# Nanobody mutations at the surface of Atp23

A loop proline, enclosed by three binder side chains, marks the modelled site of a nanobody on Atp23, a mitochondrial inner membrane protease of Schizosaccharomyces pombe. All structures are computed, and each effect reflects how a predicted interface is rated, not a measurement.

Target: MSEDPQSWSKERKNCERVKRALMSQSPVIIFLKTALDRLNCNIEAKDISCQPCDAQSTGGYIPGKGIVLCENRLYTKKMAENTIAHEMIHMFDDHRFEVDWNNLRHQACSEIRASSMSGECRWTKELRFGNIKTFRKHHQECVKRRATISVQGNPNCKSKEQAEAIVEEVFNSCFNDFRPFEKIY

Starting nanobody: EVQLVESGGGLVQPGRSLTLSCAASGFTVRTAWMGWYRQAPGKQRELVAAIEDDSTDYADSVKGRFTISRDNAKNSIYLQMNSLRPEDTALYYCAAFTYDTSNMYWGQGTQVTVSS

The predicted pose of the binder on its target:
Amino acid sequence: MSEDPQSWSKERKNCERVKRALMSQSPVIIFLKTALDRLNCNIEAKDISCQPCDAQSTGGYIPGKGIVLCENRLYTKKMAENTIAHEMIHMFDDHRFEVDWNNLRHQACSEIRASSMSGECRWTKELRFGNIKTFRKHHQECVKRRATISVQGNPNCKSKEQAEAIVEEVFNSCFNDFRPFEKIY
Amino acid sequence: EVQLVESGGGLVQPGRSLTLSCAASGFTVRTAWMGWYRQAPGKQRELVAAIEDDSTDYADSVKGRFTISRDNAKNSIYLQMNSLRPEDTALYYCAAFTYDTSNMYWGQGTQVTVSS
Repeated sequence: MSEDPQSWSKERKNCERVKRALMSQSPVIIFLKTALDRLNCNIEAKDISCQPCDAQSTGGYIPGKGIVLCENRLYTKKMAENTIAHEMIHMFDDHRFEVDWNNLRHQACSEIRASSMSGECRWTKELRFGNIKTFRKHHQECVKRRATISVQGNPNCKSKEQAEAIVEEVFNSCFNDFRPFEKIY
Repeated sequence: EVQLVESGGGLVQPGRSLTLSCAASGFTVRTAWMGWYRQAPGKQRELVAAIEDDSTDYADSVKGRFTISRDNAKNSIYLQMNSLRPEDTALYYCAAFTYDTSNMYWGQGTQVTVSS
């Protein structure tokens, strides 16, 4: 891929523009970046790569390298913000304790935390189901669903039933762990 | 099914060399981000070398001593480790990020021990 911005596709140009804006202006991204800096885990706009992806997911985290944004899957600034926050929470978990990404419980826990705190499950109810009154129940269901899908993608996971059981096993402890955010009373 | 199988680890004396190999299946190494990581006892896993397209990158602690390379015909990557030091002692993992799945994959690791 050319390093010359004038040769980039429209999707790449938009992803790069939105990424830079979010890194400098998004309160949640700036907060997470600050929390990561305190762990000596620095991440700057150059460490977040916009790439075409064939998968349905919107991004990924590569330990030691940074974050990937799937430029062809990010249709709104809010989706990009949620994705960056999601991956930054994985990065926070990776540096806070020894995460074994081959361990299904470790993966499930980080995914529960990332899905819960990134905002991606807070939009699902309003857009897909149209009922804000059940937001809390739907939020937890969304988090469990996303964590189950993530665990199913791990080569060590043998079935959907195994993924569901692992997610249920760790859900309460991981869902109630709000670090680096403060608990809201 | 993605698999990464490392080989080439062992016990070596300081100053000597080793070559690690990682054979990949289930995806093409040419189009993936590939990396070598290491984890010493009681320490966090760290990225030591990476290759994507024809671009390589190295941790400062191994620059000039370690070389990552890719053989597209064998669908494999290698880590040439020269001038080994006791602090290079670790479990070395091959890893891949594939854009067709947006997933990170890990091998089981190969032990490198540098001791006199």

Numbering is sequential along each chain, not by an antibody scheme. Each mutant is built on and compared with the best design so far, called the template.

## 1. D100F/S102W

Predicted binding is greatly weakened by D100F/S102W. In the template's CDR3 loop, Asp100 grazes target Asp54 and Ala55, and Ser102 hydrogen-bonds to target Ser57. The mutant has no reliable placement, perhaps because of the added bulk, though neither mutation can be singled out.

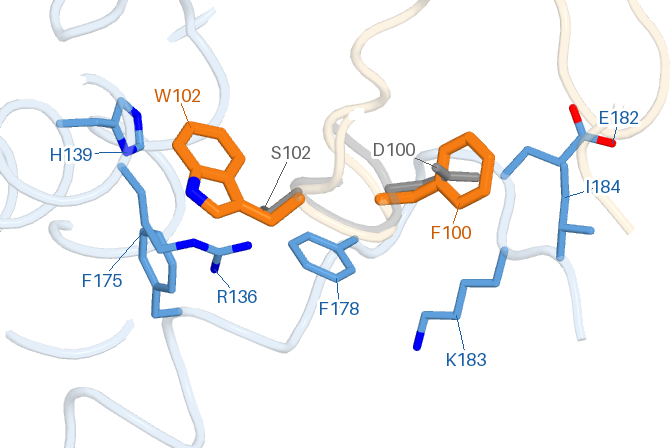
D100F/S102W, with the old binder laid onto the new pose, old side chains in gray, new ones in orange, and target residues including Arg136, Phe175 and Phe178 in blue. The close-ups each come from a single predicted structure, whose polar contacts are dashed; only those that persist from model to model count as bonds in the text.

## 2. E52Y

The E52Y mutant sharply reduces predicted binding. Binder Glu52, in CDR2, only brushes target Lys65, yet with tyrosine the pose becomes uncertain. A large neutral ring may suit the lysine's surroundings less well than a carboxylate.

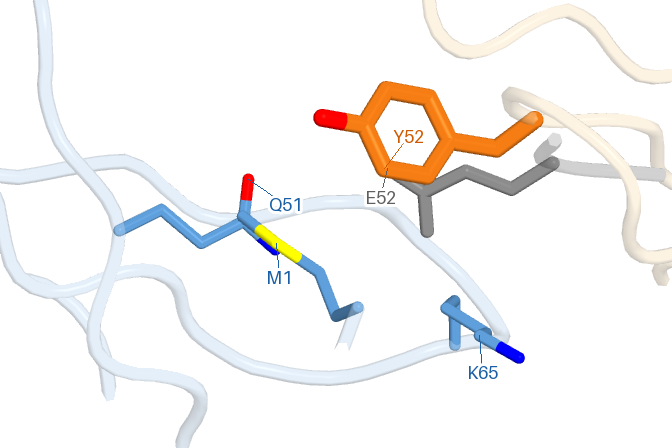
E52Y with target Met1, Gln51 and Lys65.

## 3. Y99F

Per the model, binding after Y99F moves neither up nor down, and the template stays. Either CDR3 residue rests against target Gln51 and Val68 and forms a backbone hydrogen bond with target Asp54, so the hydroxyl appears dispensable here. Among other shifts, binder Arg45 moves its salt bridge from target Asp94 to target Asp100, and binder Glu52 gains one with target Lys65.

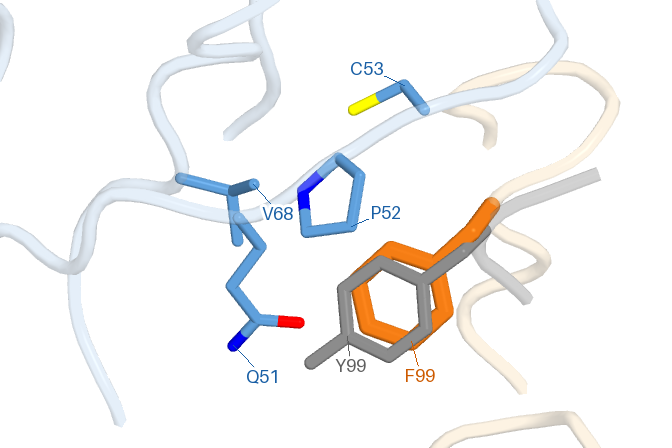
Y99F with target Gln51, Pro52, Cys53 and Val68.

## 4. F97V

The prediction for F97V is much weaker binding. Binder Phe97, in CDR3, covers target Gly60, Ile62 and Val68, whereas the mutant cannot be placed with confidence. Valine is probably too short to fill this nonpolar patch.

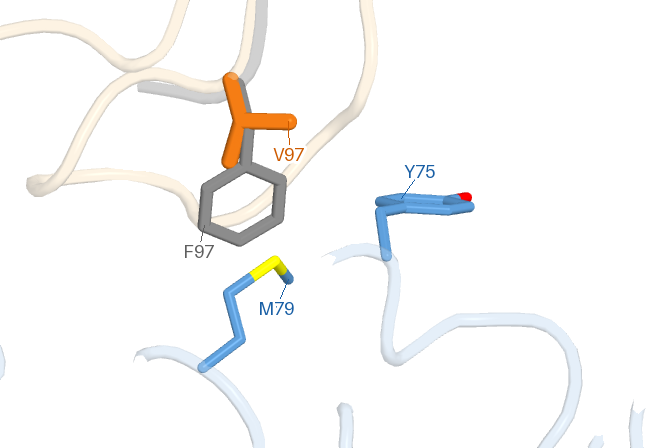
F97V, with the old binder laid onto the new pose, and target Tyr75 and Met79.

## 5. S102H

S102H strongly reduces modelled binding. It replaces the binder serine that hydrogen-bonds to target Ser57, and no dependable pose emerges. As with the earlier tryptophan, there may be too little room for a ring.

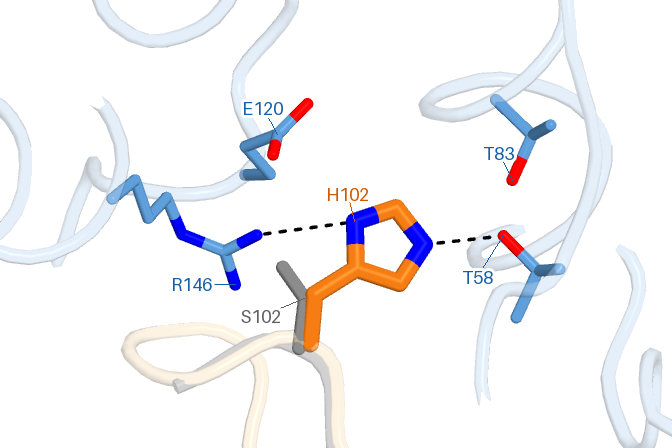
S102H, with the old binder laid onto the new pose, and target Thr58, Thr83, Glu120 and Arg146.

## 6. Y99V

Computed binding falls steeply after Y99V. Binder Tyr99 lies against target Gln51 and Val68, while valine leaves the pose unresolved. Since phenylalanine is tolerated in this template, the surface seems to need the reach of a ring.

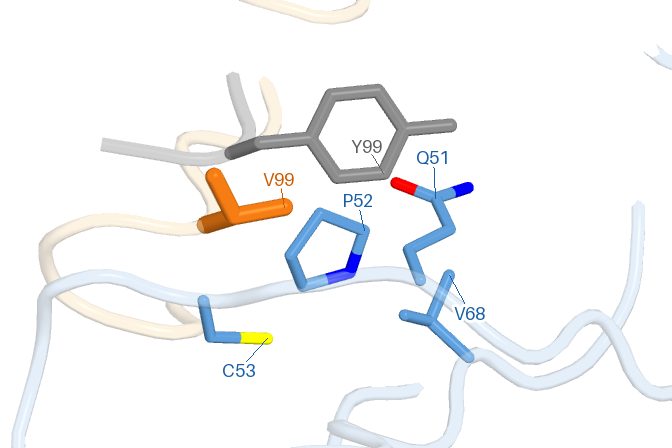
Y99V with target Gln51, Pro52, Cys53 and Val68.

## 7. W33F

Predicted binding is greatly improved by W33F, which enters the template. Both rings at this CDR1 position contact target Ile62 and Lys65. Binder Glu52 gains a salt bridge to that lysine, while binder Arg45 loses its bridge to target Asp94. The smaller ring may fit better in this background, but the contacts do not explain so large a gain.

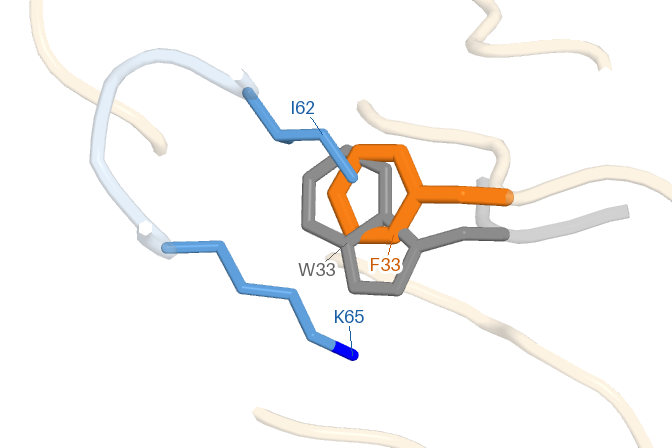
W33F with target Ile62 and Lys65.

## 8. D100S/N103R

The D100S/N103R mutant strongly improves predicted binding and becomes the template. In CDR3, Asn103 has no stable target contact, whereas Arg103 lies against target Gly153 and hydrogen-bonds to the backbones of target Ser150 and Gly153. Arginine's length and multiple donors plausibly suit the carbonyls at this helix end.

Binder position 100 gives up the backbone hydrogen bond it now has with target Ala55, and binder Arg45 regains target Asp94. The gain cannot be assigned to either mutation alone.

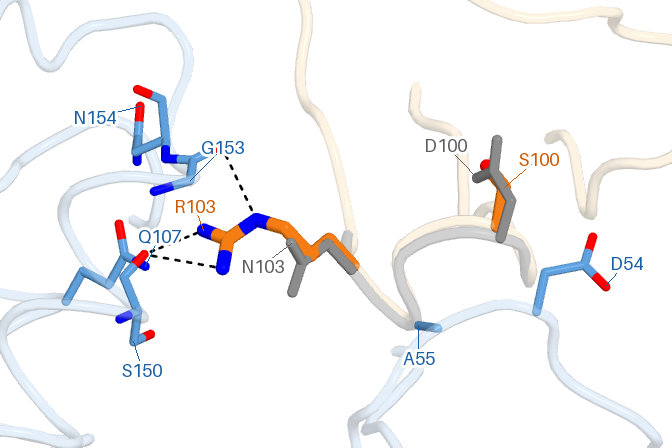
D100S/N103R with target residues including Asp54, Ala55, Ser150 and Gly153.

## 9. S100N/M104V

Per the model, binding drops sharply after S100N/M104V. In CDR3, Asn100 meets target Asp54 more closely than serine does, but Val104 reaches only target Ile62, where methionine also touches Pro63. The salt bridges to target Asp94 and Lys65 also disappear. Reduced cover of the proline is a plausible cause, although the mutations are not separated.

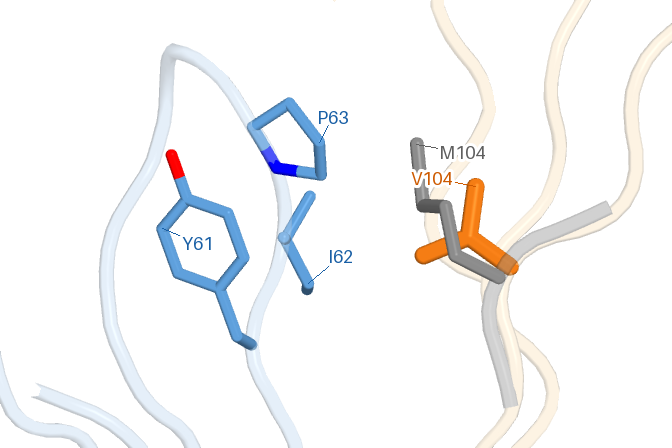
M104V with target Tyr61, Ile62 and Pro63.

## 10. F33W

Predicted binding is essentially unchanged by the reversion F33W, so binder Phe33 stays. Tryptophan again contacts target Ile62 and Lys65, and binder Glu52 loses its salt bridge. The earlier advantage of phenylalanine apparently depends on the rest of the binder.

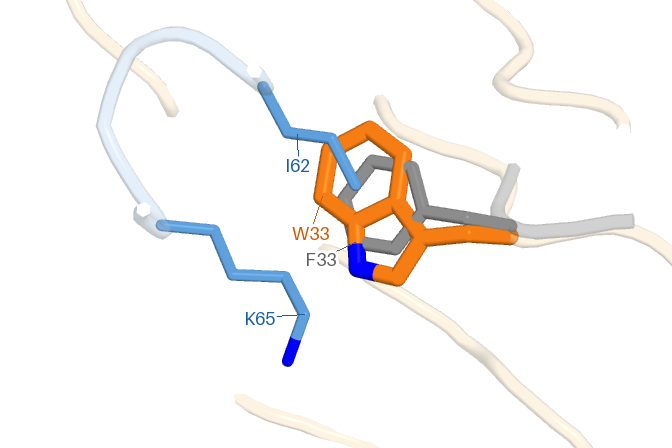
F33W with target Ile62 and Lys65.

## 11. Y105I

Y105I reduces modelled binding. Binder Tyr105, in CDR3, rests on target Pro155, while isoleucine only skims that proline and Gly153. Binder Arg103 also loses its bond to target Ser150, and binder Arg45 switches from target Asp94 to target Asp100. A flat ring probably matches the proline better than a branched chain.

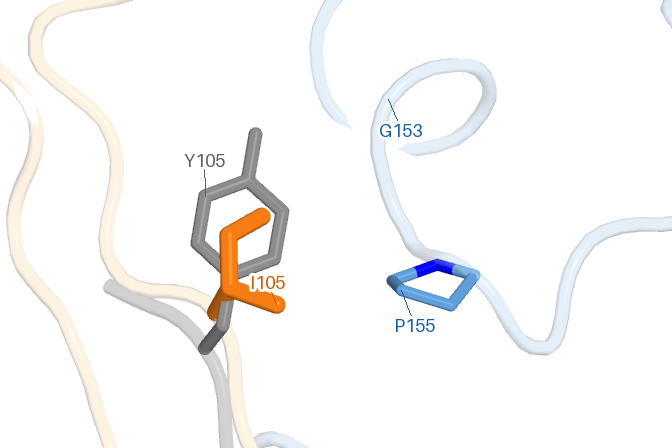
Y105I with target Gly153 and Pro155.

## 12. Y105M

Computed binding moves downward after Y105M. Methionine keeps the contact with target Pro155, but binder Arg103 again loses target Ser150 and binder Arg45 switches partners as before. Tyrosine may therefore help position its loop as well as cover the proline.

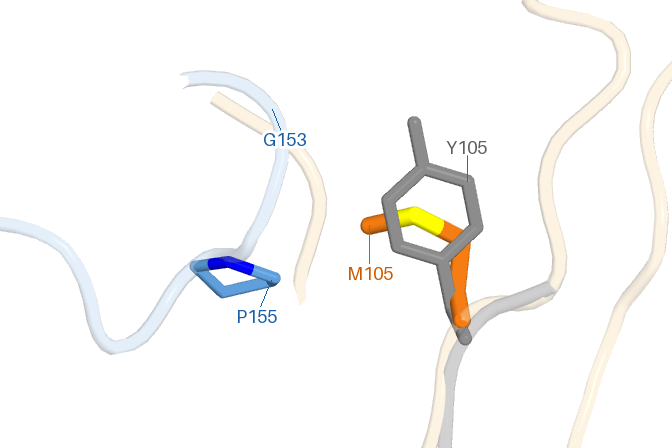
Y105M with target Gly153 and Pro155.

## 13. E52S

The prediction for E52S is weaker binding. Binder Glu52 pairs with target Lys65, whereas serine makes no lasting contact. Binder Asp57 takes over the lysine, apparently without compensating fully. Both replacements tried at position 52 suggest a preference for the acid.

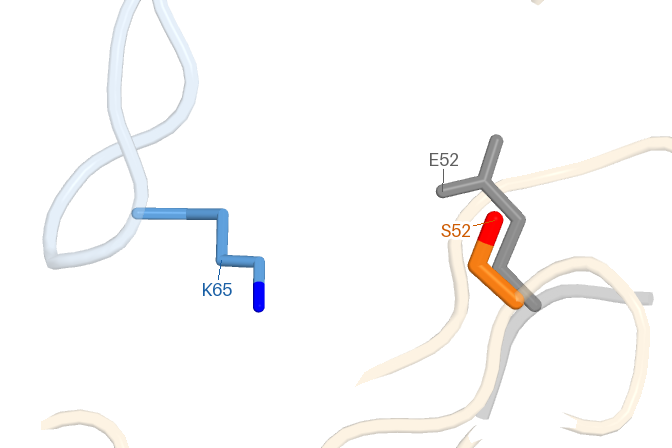
E52S with target Lys65.

## 14. Y99F

On the current template, Y99F greatly reduces predicted binding. The residue keeps its contacts with target Gln51, Cys53, Val68 and the Asp54 backbone. Elsewhere, binder Ser102 loses its bond to target Ser57, and binder Gln44 and Arg45 change partners. Local contacts do not explain why a previously neutral mutation is now costly.

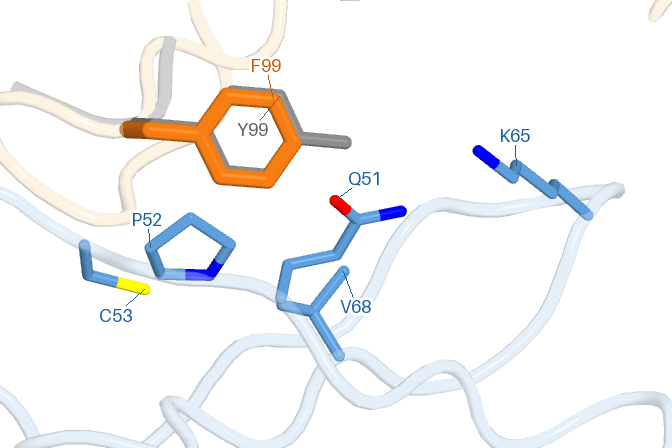
Y99F with target Gln51, Pro52, Cys53, Lys65 and Val68.

## 15. R103F

Per the model, binding declines after R103F. Phenylalanine lies along target Gly153, Asn154 and Pro155 but cannot make arginine's hydrogen bonds to the target backbone. The salt bridges to target Asp94 and Lys65 are lost too. Hydrogen bonding seems more valuable here than added nonpolar contact.

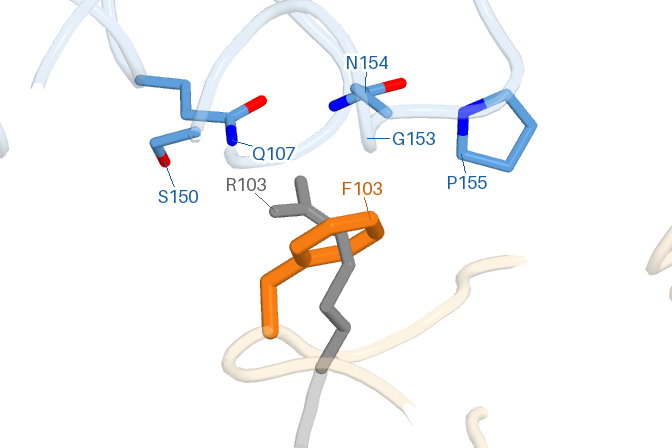
R103F with target Gln107, Ser150, Gly153, Asn154 and Pro155.

## 16. S102A

Predicted binding is improved by S102A, which is kept. The hydrogen bond to target Ser57 disappears, and alanine lightly touches target Ala55, Ser57, Gly59, Gly60 and Cys70. Binder Ser100 gains a backbone hydrogen bond with target Ala55. Given the histidine and tryptophan mutants, small size probably matters more here than a hydroxyl.

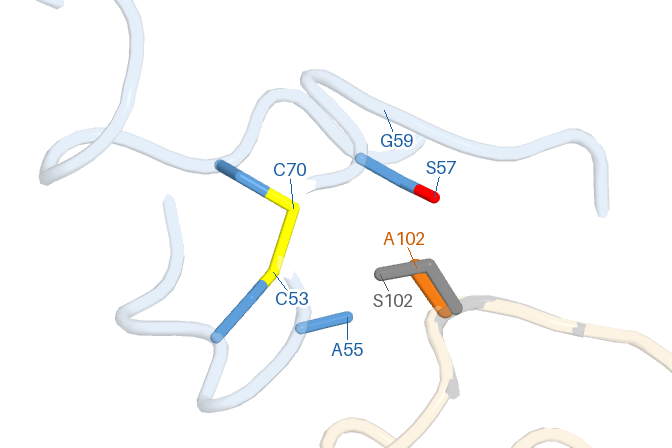
S102A with target Cys53, Ala55, Ser57, Gly59 and Cys70.

## Final design and target preferences

The best design is W33F/D100S/S102A/N103R, with a confidently modelled interface and far better predicted binding than the starting nanobody.

Final sequence: EVQLVESGGGLVQPGRSLTLSCAASGFTVRTAFMGWYRQAPGKQRELVAAIEDDSTDYADSVKGRFTISRDNAKNSIYLQMNSLRPEDTALYYCAAFTYSTARMYWGQGTQVTVSS

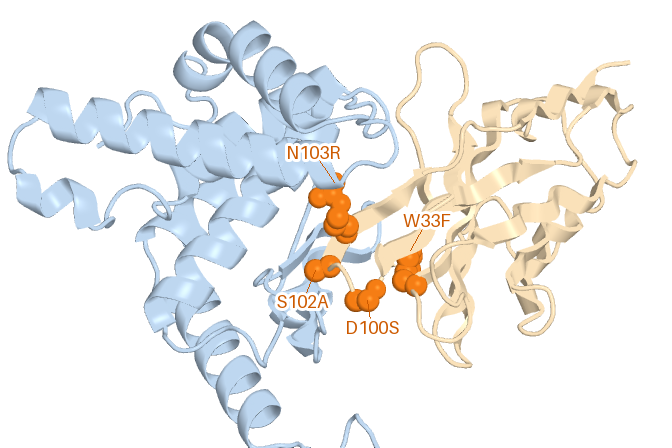
The final complex, with the target in pale blue, the binder in pale orange and the mutated side chains as orange spheres.

The predictions favor a binder that covers target Ile62, Pro63 and Val68 with large hydrophobic side chains. Binder Phe97, Tyr99 and Met104 do this alongside an aromatic residue at 33 and the framework's Tyr37 and Trp106, which are never varied. Around this core, they favor binder Glu52 opposite target Lys65, Arg103 at the backbone of target Ser150 and Gly153, Tyr105 on target Pro155, and a small alanine at 102.

They disfavor rings at binder positions 52, 102 and 103, valine at 97, 99 and possibly 104, and isoleucine or methionine at 105. Tyrosine is the safer ring at 99, because phenylalanine's predicted effect ranges from neutral to strongly harmful depending on the template.